How does a small protein get a grip on a surface that mixes greasy side chains with backbone groups that need hydrogen bonds? Covering such a surface displaces water, and whatever takes the water's place has to suit both kinds of chemistry. That was the problem posed by a site of strands, loops and helical segments on the ATPase subunit of phosphoribosylaminoimidazole carboxylase.

The target sequence, possibly a single domain of that subunit, was: MIQIIVNTFIEKDKTGAVVEVLYASADQDKVQAKYEELAAQYPENYLAIYDVPLDTDLNTLDHYPSVFIEKEEFE

The starting design, an 84-residue minibinder, was: SSVFEASIVITRDGTIYTVTIIVYYDDKNGNLIELTSIATLEEDENGDLTMIDRRIYREVVSEEDKQAVDDFIEENKYRYYYRQ

A model of the two together, with the target as the first chain:
């Protein structure tokens, strides 16, 4: 199992969103430490940790980790 | 006006991992945008992953497809977790 850190933010000129993977590791302690570092570095961004089974589309699972972020949360 | 993460897939080929994320959002002009984020990572001998490429693509969802995408988002948004 791999954990990924996904960074989501609205661009300063509000022309669009950015969604990117910043980190991935099978070591949960490393992911947690990296998440804390990134959250301090990007306090206005939305950061999420996902547990992702290999070769699996998370949207096909009965219970999948996903994120719904409303625009108001970025303002 | 929301950002909706519709799909996250991780695939592996040898030491290469590919993470594809599909996201929908409304831009300031009222267009529905499909964002595809593709990250490529390489596993070293210790099992540590290093980012070796990152691409982001954006396309306007056609008017023909917009209703189907909006329906998908509405039907699935209440099943979401996110970490705060």
């Amino acid at each position: 199992m791999i954990q990924i850190i996904v960074n989501t933010f609205i661009e300063k000129d509000k022309t669009g969103a950015v969604v990117e993977v910043l980190y991935a590791s099978a070591d949960q302690d490393k992911v947690q430490a990296k998440y804390e570092e990134l959250a301090a570095q990007y306090p206005e961004n939305y950061l999420a940790i996902y547990d992702v089974p290999l070769d699996t589309d998370l949207n096909t699972l009965d219970h999948y980790p996903s994120v719904f972020i409303e625009k108001e949360e970025f303002e | 006006s929301s950002v909706f993460e519709a799909s996250i897939v991780i695939t592996r080929d040898g030491t290469i991992y590919t993470v594809t994320i599909i996201v929908y959002y409304d831009d300031k002009n009222g267009n529905l945008i499909e964002l595809t984020s593709i990250a490529t990572l390489e596993e070293d001998e210790n099992g540590d992953l290093t980012m070796i490429d990152r691409r982001i693509y954006r396309e306007v969802v056609s008017e023909e497809d917009k209703q189907a995408v909006d329906d998908f988002i509405e039907e699935n948004k209440y099943r979401y977790y996110y970490r705060q």

The binder met the target mainly through four strands. Each variant carried one substitution and was compared with the parent, meaning the best design up to that point. All the structures and binding effects I describe were predicted by computation, and none was measured in an experiment.

## Valine at position 49

Let us begin on the binder's fourth strand, with L to V at position 49. The leucine lay against target I2 and A24.

This substitution was predicted to destabilize the complex, so the starting design remained the parent. Valine kept A24 but lost I2, and elsewhere binder S7 lost its hydrogen bond to target D57. Being one carbon shorter, valine probably could not span both nonpolar partners.

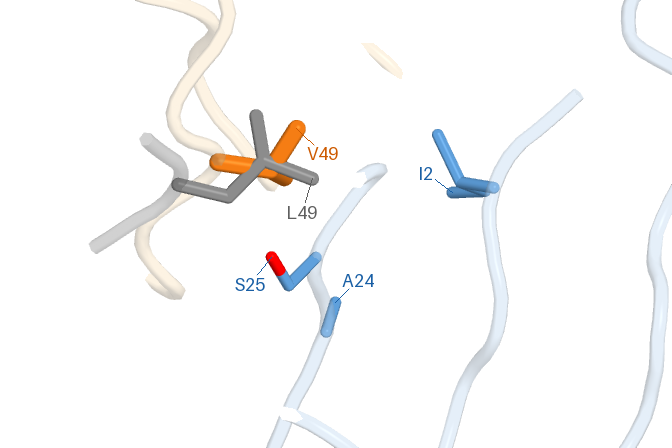
L to V at position 49 near target I2, A24 and S25, with the old side chain gray, the new one orange and target residues blue. These views use one predicted model apiece and draw its polar contacts as dashes; the text follows the consensus of the predictions, so the two can differ.

## Phenylalanine at position 41

On the third strand came L to F at position 41, where the leucine only grazed target A24.

The change was expected to help, and this variant became the parent. The ring rested on target V21, Y23 and A24, suggesting that it covered surface the leucine had left open. Meanwhile, binder E5 exchanged a backbone hydrogen bond to target S66 for a hydrogen bond to T8, and binder M51 lost contact with target V21.

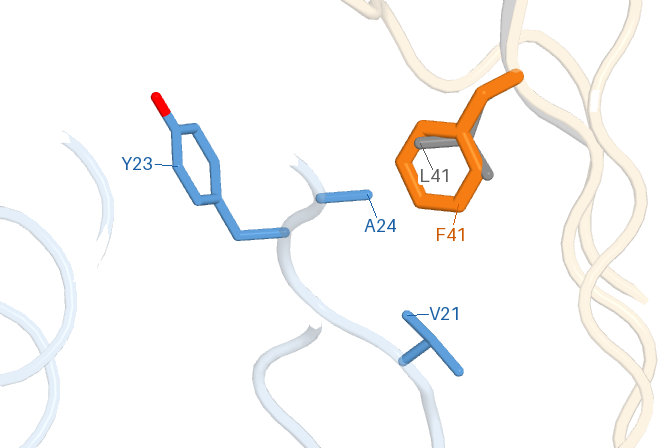
L to F at position 41, with target V21, Y23 and A24.

## Valine at position 51

With F41 in place, the next variant made M to V at position 51, a fourth-strand residue that touched target L22.

Predicted stability hardly moved, and methionine stayed. Valine found no lasting partner, although binder L35 gained contact with target V19, and binder R54 a hydrogen bond to the backbone of target V21. Either these compensated, or the methionine had contributed little.

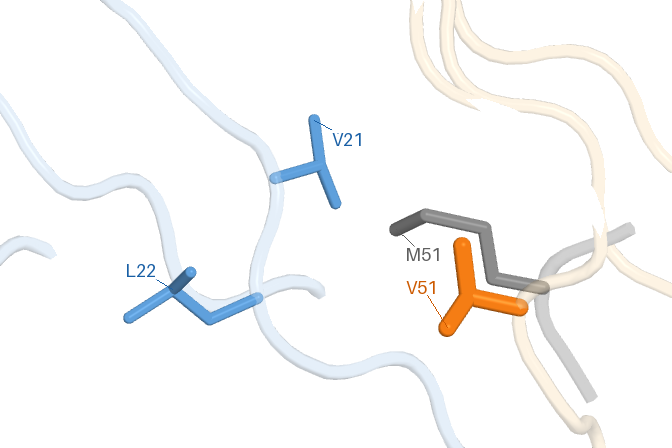
M to V at position 51, beside target V21 and L22.

## Leucine at position 82

Near the binder's C terminus, Y to L at position 82 replaced a loop residue that had no persistent contact with the target.

It was expected neither to help nor to hurt, and was not kept. Leucine was equally unengaged, which probably explains the indifference, although binder E5 lost its hydrogen bond to target T8.

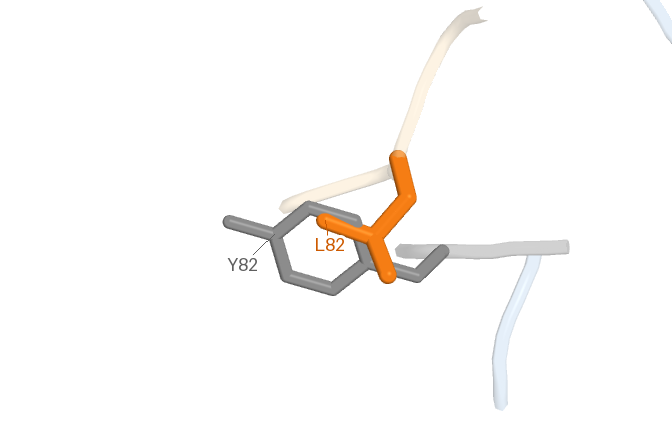
Y to L at position 82, with no target residue near enough to draw.

## Lysine at position 12

Now consider R to K at position 12, on the first strand. The arginine leaned on target L54 and made a backbone hydrogen bond to D55.

The complex was predicted to be about as stable as before, leaving the parent unchanged. Lysine preserved the positive charge and the L54 contact but not the hydrogen bond, which apparently counted for little here.

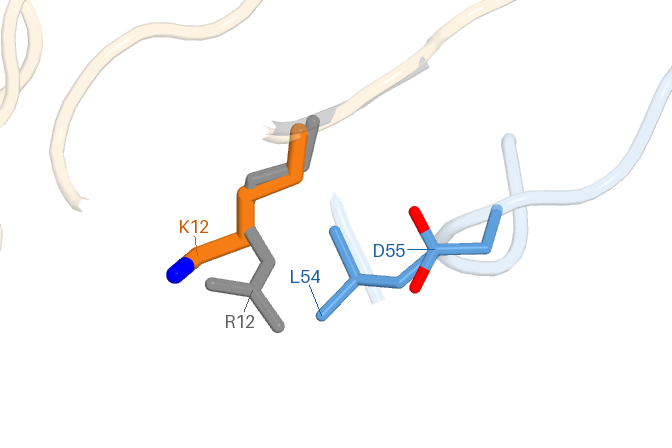
R to K at position 12, with target L54 and D55.

## Arginine at position 81

Back in the C-terminal loop, Y to R at position 81 exchanged a ring lying on target Y64 and P65 for a flexible, charged chain.

No real gain or loss was predicted, and tyrosine remained. Arginine merely brushed target S66 and F68. Since the ring's packing could be given up so cheaply, this loop was probably not a major anchor.

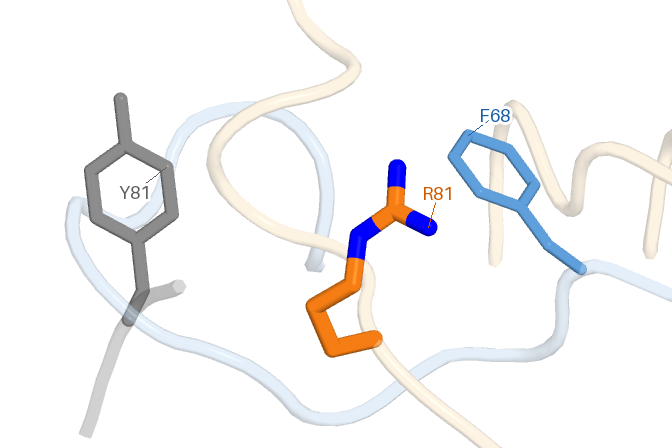
Y to R at position 81 near target F68, with the old binder superimposed on the new pose.

## Tryptophan at position 1

At the other end of the chain was S to W at position 1. The serine's backbone formed a hydrogen bond with that of target K71.

The expected effect was neutral, so serine stayed. Tryptophan lay against target I10, K14, T15 and G16, but the K71 bond disappeared, as did the bond from binder E5 to target T8. New packing at a presumably mobile terminus may only have offset those losses.

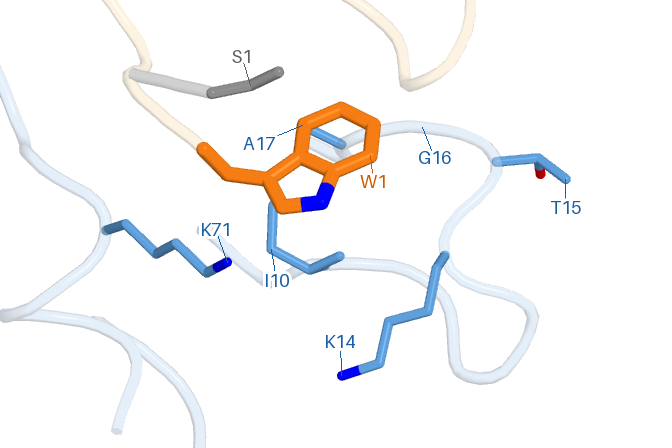
S to W at position 1, among target I10, K14, T15, G16, A17 and K71.

## Asparagine at position 12

With R to N at position 12, a short, neutral amide replaced the arginine that touched target L54 and hydrogen-bonded to D55.

This variant was predicted to match the parent and was set aside. Asparagine made only glancing contact with those residues, and the salt bridge between binder R58 and target E11 was lost. Taken with lysine, it suggested that position 12 needed neither length nor charge.

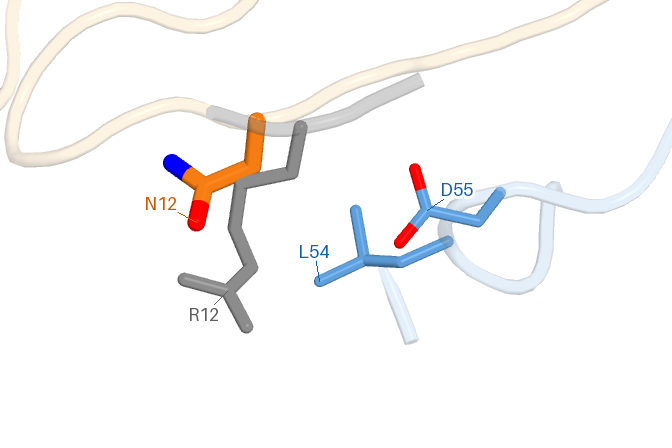
R to N at position 12, beside target L54 and D55.

## Leucine at position 10

Nearby on the first strand, I to L at position 10 swapped one isomer for another. The isoleucine sat against target I2 and V52.

Leucine was predicted to stabilize the complex and was carried forward. It kept both partners, added target L54 and made a backbone-to-backbone hydrogen bond with D55. Binder I8 also gained a backbone hydrogen bond to target D57, while binder Y17 lost target L54 and binder E5 lost its bond to target T8. Moving the branch one carbon outward may have let the strand settle more comfortably along this target loop.

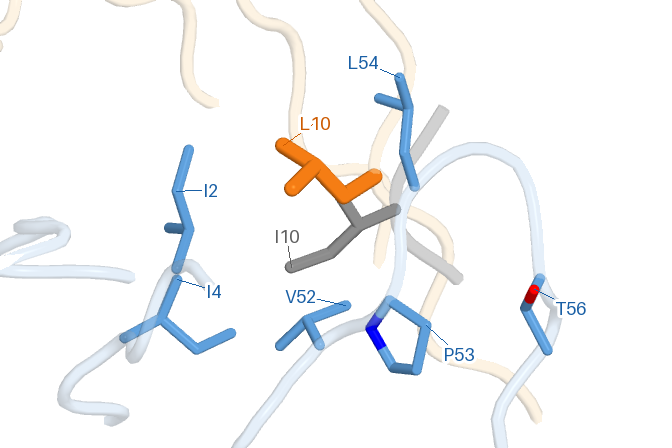
I to L at position 10, with target I2, I4, V52, P53, L54 and T56.

## Glutamate at position 49

The parent now carried L10 and F41. In it, L to E at position 49 replaced the leucine spanning target I2 and A24.

This was expected to hurt severely, and leucine was retained. The variant could not be placed reliably on the target, so I have no new contacts to describe. A likely cause was the cost of stripping water from a carboxylate among nonpolar neighbors.

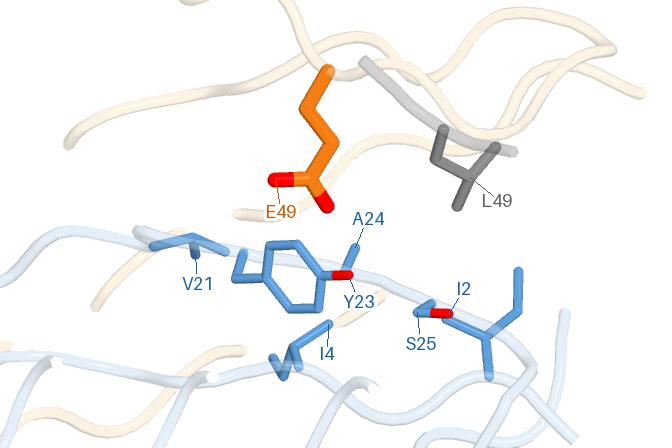
L to E at position 49, with the variant superimposed on the parent's pose near target I2, I4, V21, Y23, A24 and S25.

## Tyrosine at position 58

Farther along the fourth strand came R to Y at position 58. The arginine donated a hydrogen bond to the backbone of target A17.

The prediction was essentially a tie, and the parent stood. Tyrosine also bonded to that backbone, while binder L35 picked up target A17 and V19. A neutral hydrogen-bonding group seemed to serve as well as a charged one.

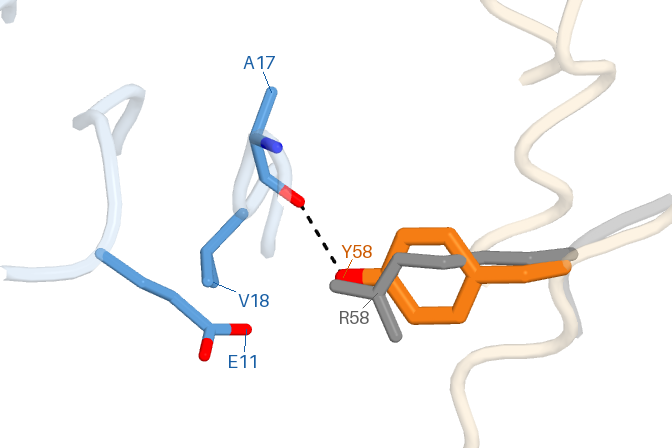
R to Y at position 58, near target E11, A17 and V18.

## Isoleucine at position 5

On the first strand, E to I at position 5 removed a glutamate that hydrogen-bonded to target Y50 and rested against V67.

The substitution was predicted to stabilize the complex, giving a new parent. Isoleucine gave up the Y50 bond, kept the V67 packing and formed a backbone-to-backbone hydrogen bond with V67. Beta-branched residues favor strand geometry, and isoleucine also avoids the cost of partly burying a charge. Either effect could have outweighed the lost side-chain bond.

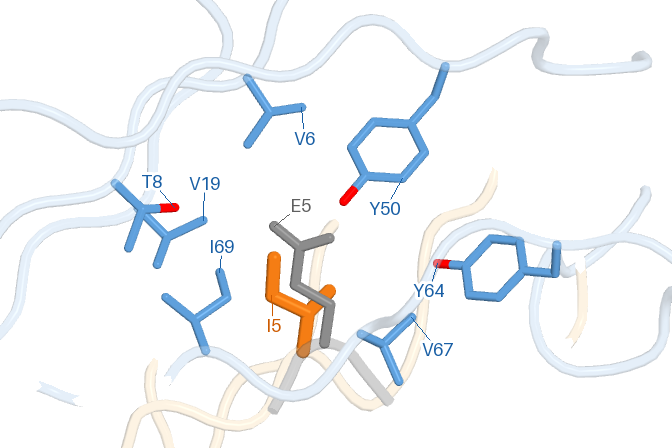
E to I at position 5, among target V6, T8, V19, Y50, Y64, V67 and I69.

## Tyrosine at position 4

Next door to the new I5, F to Y at position 4 added a hydroxyl to a ring that lay against target F68.

Stability was expected to stay much the same, and phenylalanine was kept. Tyrosine held the F68 contact, though binder I21 lost touch with target V19. The shared ring presumably did the work in both cases.

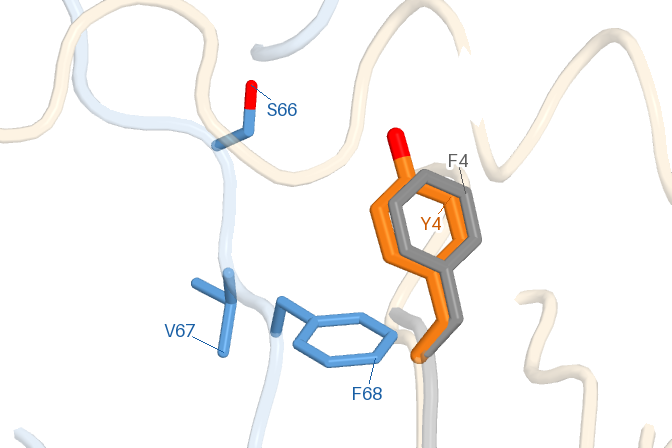
F to Y at position 4, with target S66, V67 and F68.

## Leucine at position 81

Then came Y to L at position 81. In this parent, the loop tyrosine contacted target H63 and Y64.

Leucine was predicted neither to stabilize nor to destabilize the complex, and was not adopted. It rested on target P65, and its backbone hydrogen-bonded with that of H63. The loop seemed to have more than one arrangement of similar value.

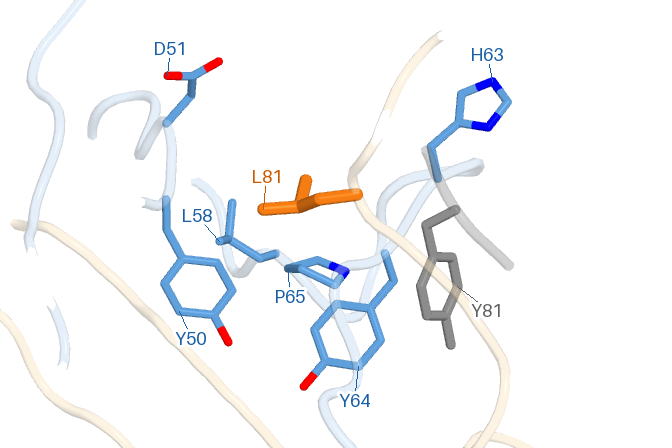
Y to L at position 81 near target Y50, D51, L58, H63, Y64 and P65, with the old binder overlaid on the new pose.

## Glutamine at position 81

A polar amide took the place of that same ring, still against target H63 and Y64, in Y to Q at position 81.

Once again the predicted effect was negligible, and tyrosine stayed. Glutamine only skimmed target F68. With aromatic, charged, aliphatic and polar residues all faring alike, this side chain probably contributed little.

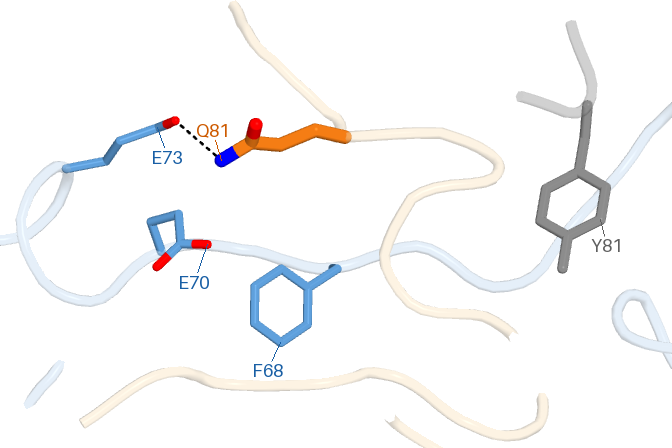
Y to Q at position 81 near target F68, E70 and E73, with the old binder overlaid on the new pose.

## Methionine at position 49

With L to M at position 49, an unbranched, sulfur-containing chain replaced the leucine touching target I2 and A24.

Methionine was expected to do about as well, so the parent was unchanged. It retained only A24, while binder Y81 gained contact with target Y50. Notice that valine had also lost I2 yet fared worse, so that contact alone cannot explain the outcomes. Perhaps methionine preserved enough nonpolar bulk where valine did not, although their parents differed.

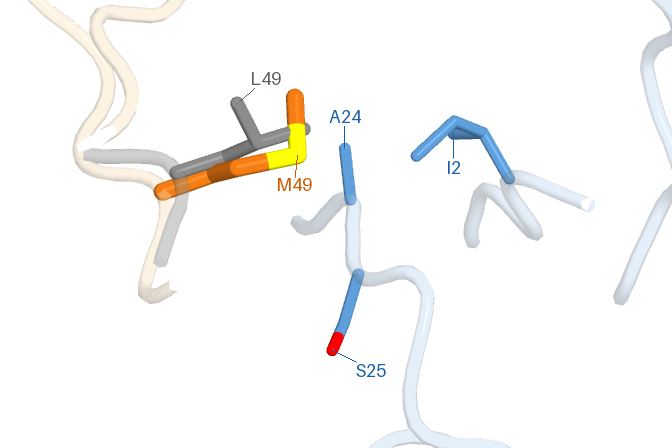
L to M at position 49, beside target I2, A24 and S25.

## Histidine at position 8

In the middle of the first strand was I to H at position 8. The isoleucine nestled against target Y50 and L58, with backbone hydrogen bonds to D57 and L58.

Histidine was predicted to destabilize the complex greatly and was not kept. It still touched Y50 and L58, but both hydrogen bonds vanished. Binder A6 and R79 also lost hydrogen bonds to target N59, and binder I21 lost target V19. A flat, polar ring probably fitted this nonpolar spot poorly and disturbed the backbone around it.

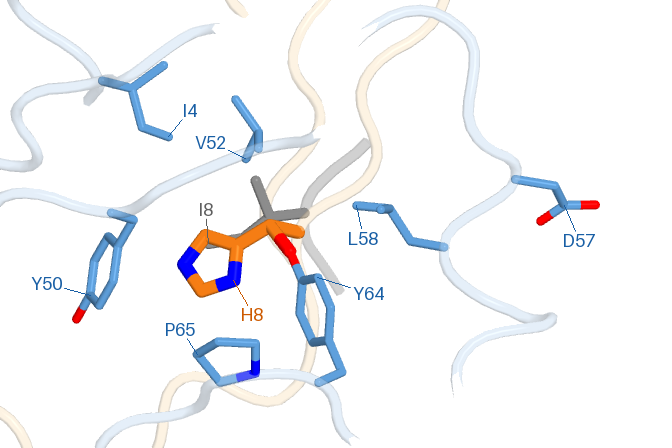
I to H at position 8, among target I4, Y50, V52, D57, L58, Y64 and P65.

## What this target asks of a binder

The best design combined L to F at position 41, I to L at position 10 and E to I at position 5. Together they were predicted to stabilize the complex greatly relative to the start, and the interface was modelled with confidence.

Its sequence was: SSVFIASIVLTRDGTIYTVTIIVYYDDKNGNLIELTSIATFEEDENGDLTMIDRRIYREVVSEEDKQAVDDFIEENKYRYYYRQ

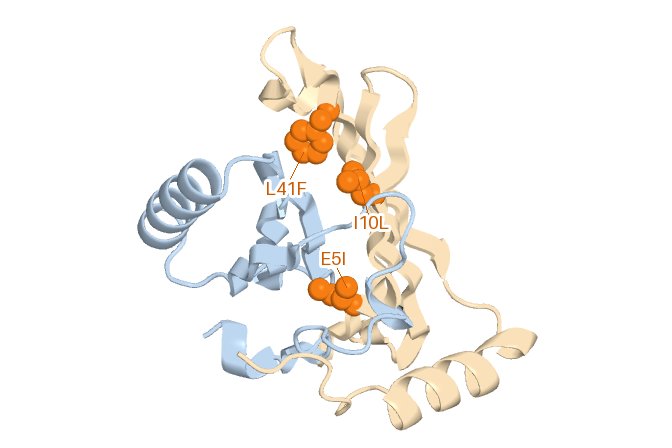
The whole final complex, with the target pale blue, the binder pale orange and the side chains that differ from the start as orange spheres.

So what should you take away? The predictions favored a first strand that combined backbone hydrogen bonds with aliphatic side chains: isoleucine at position 5 against target V67, isoleucine at 8 against target Y50 and L58, and leucine at 10 against target I2, V52 and L54. On the other strands, they favored an aromatic ring at position 41, over target V21, Y23 and A24, and a nonpolar chain the size of leucine or methionine at 49. Binder V19, I21 and V23 added nonpolar packing, and binder D48 and R54 formed salt bridges with target K30 and E20, though none of these was varied.

Binder positions 1, 4, 12, 51, 58, 81 and 82 tolerated the substitutions tried without benefiting from them, even when new contacts appeared. What the predictions argued against was shrinking position 49 to valine and, above all, putting a carboxylate there or a polar ring at position 8.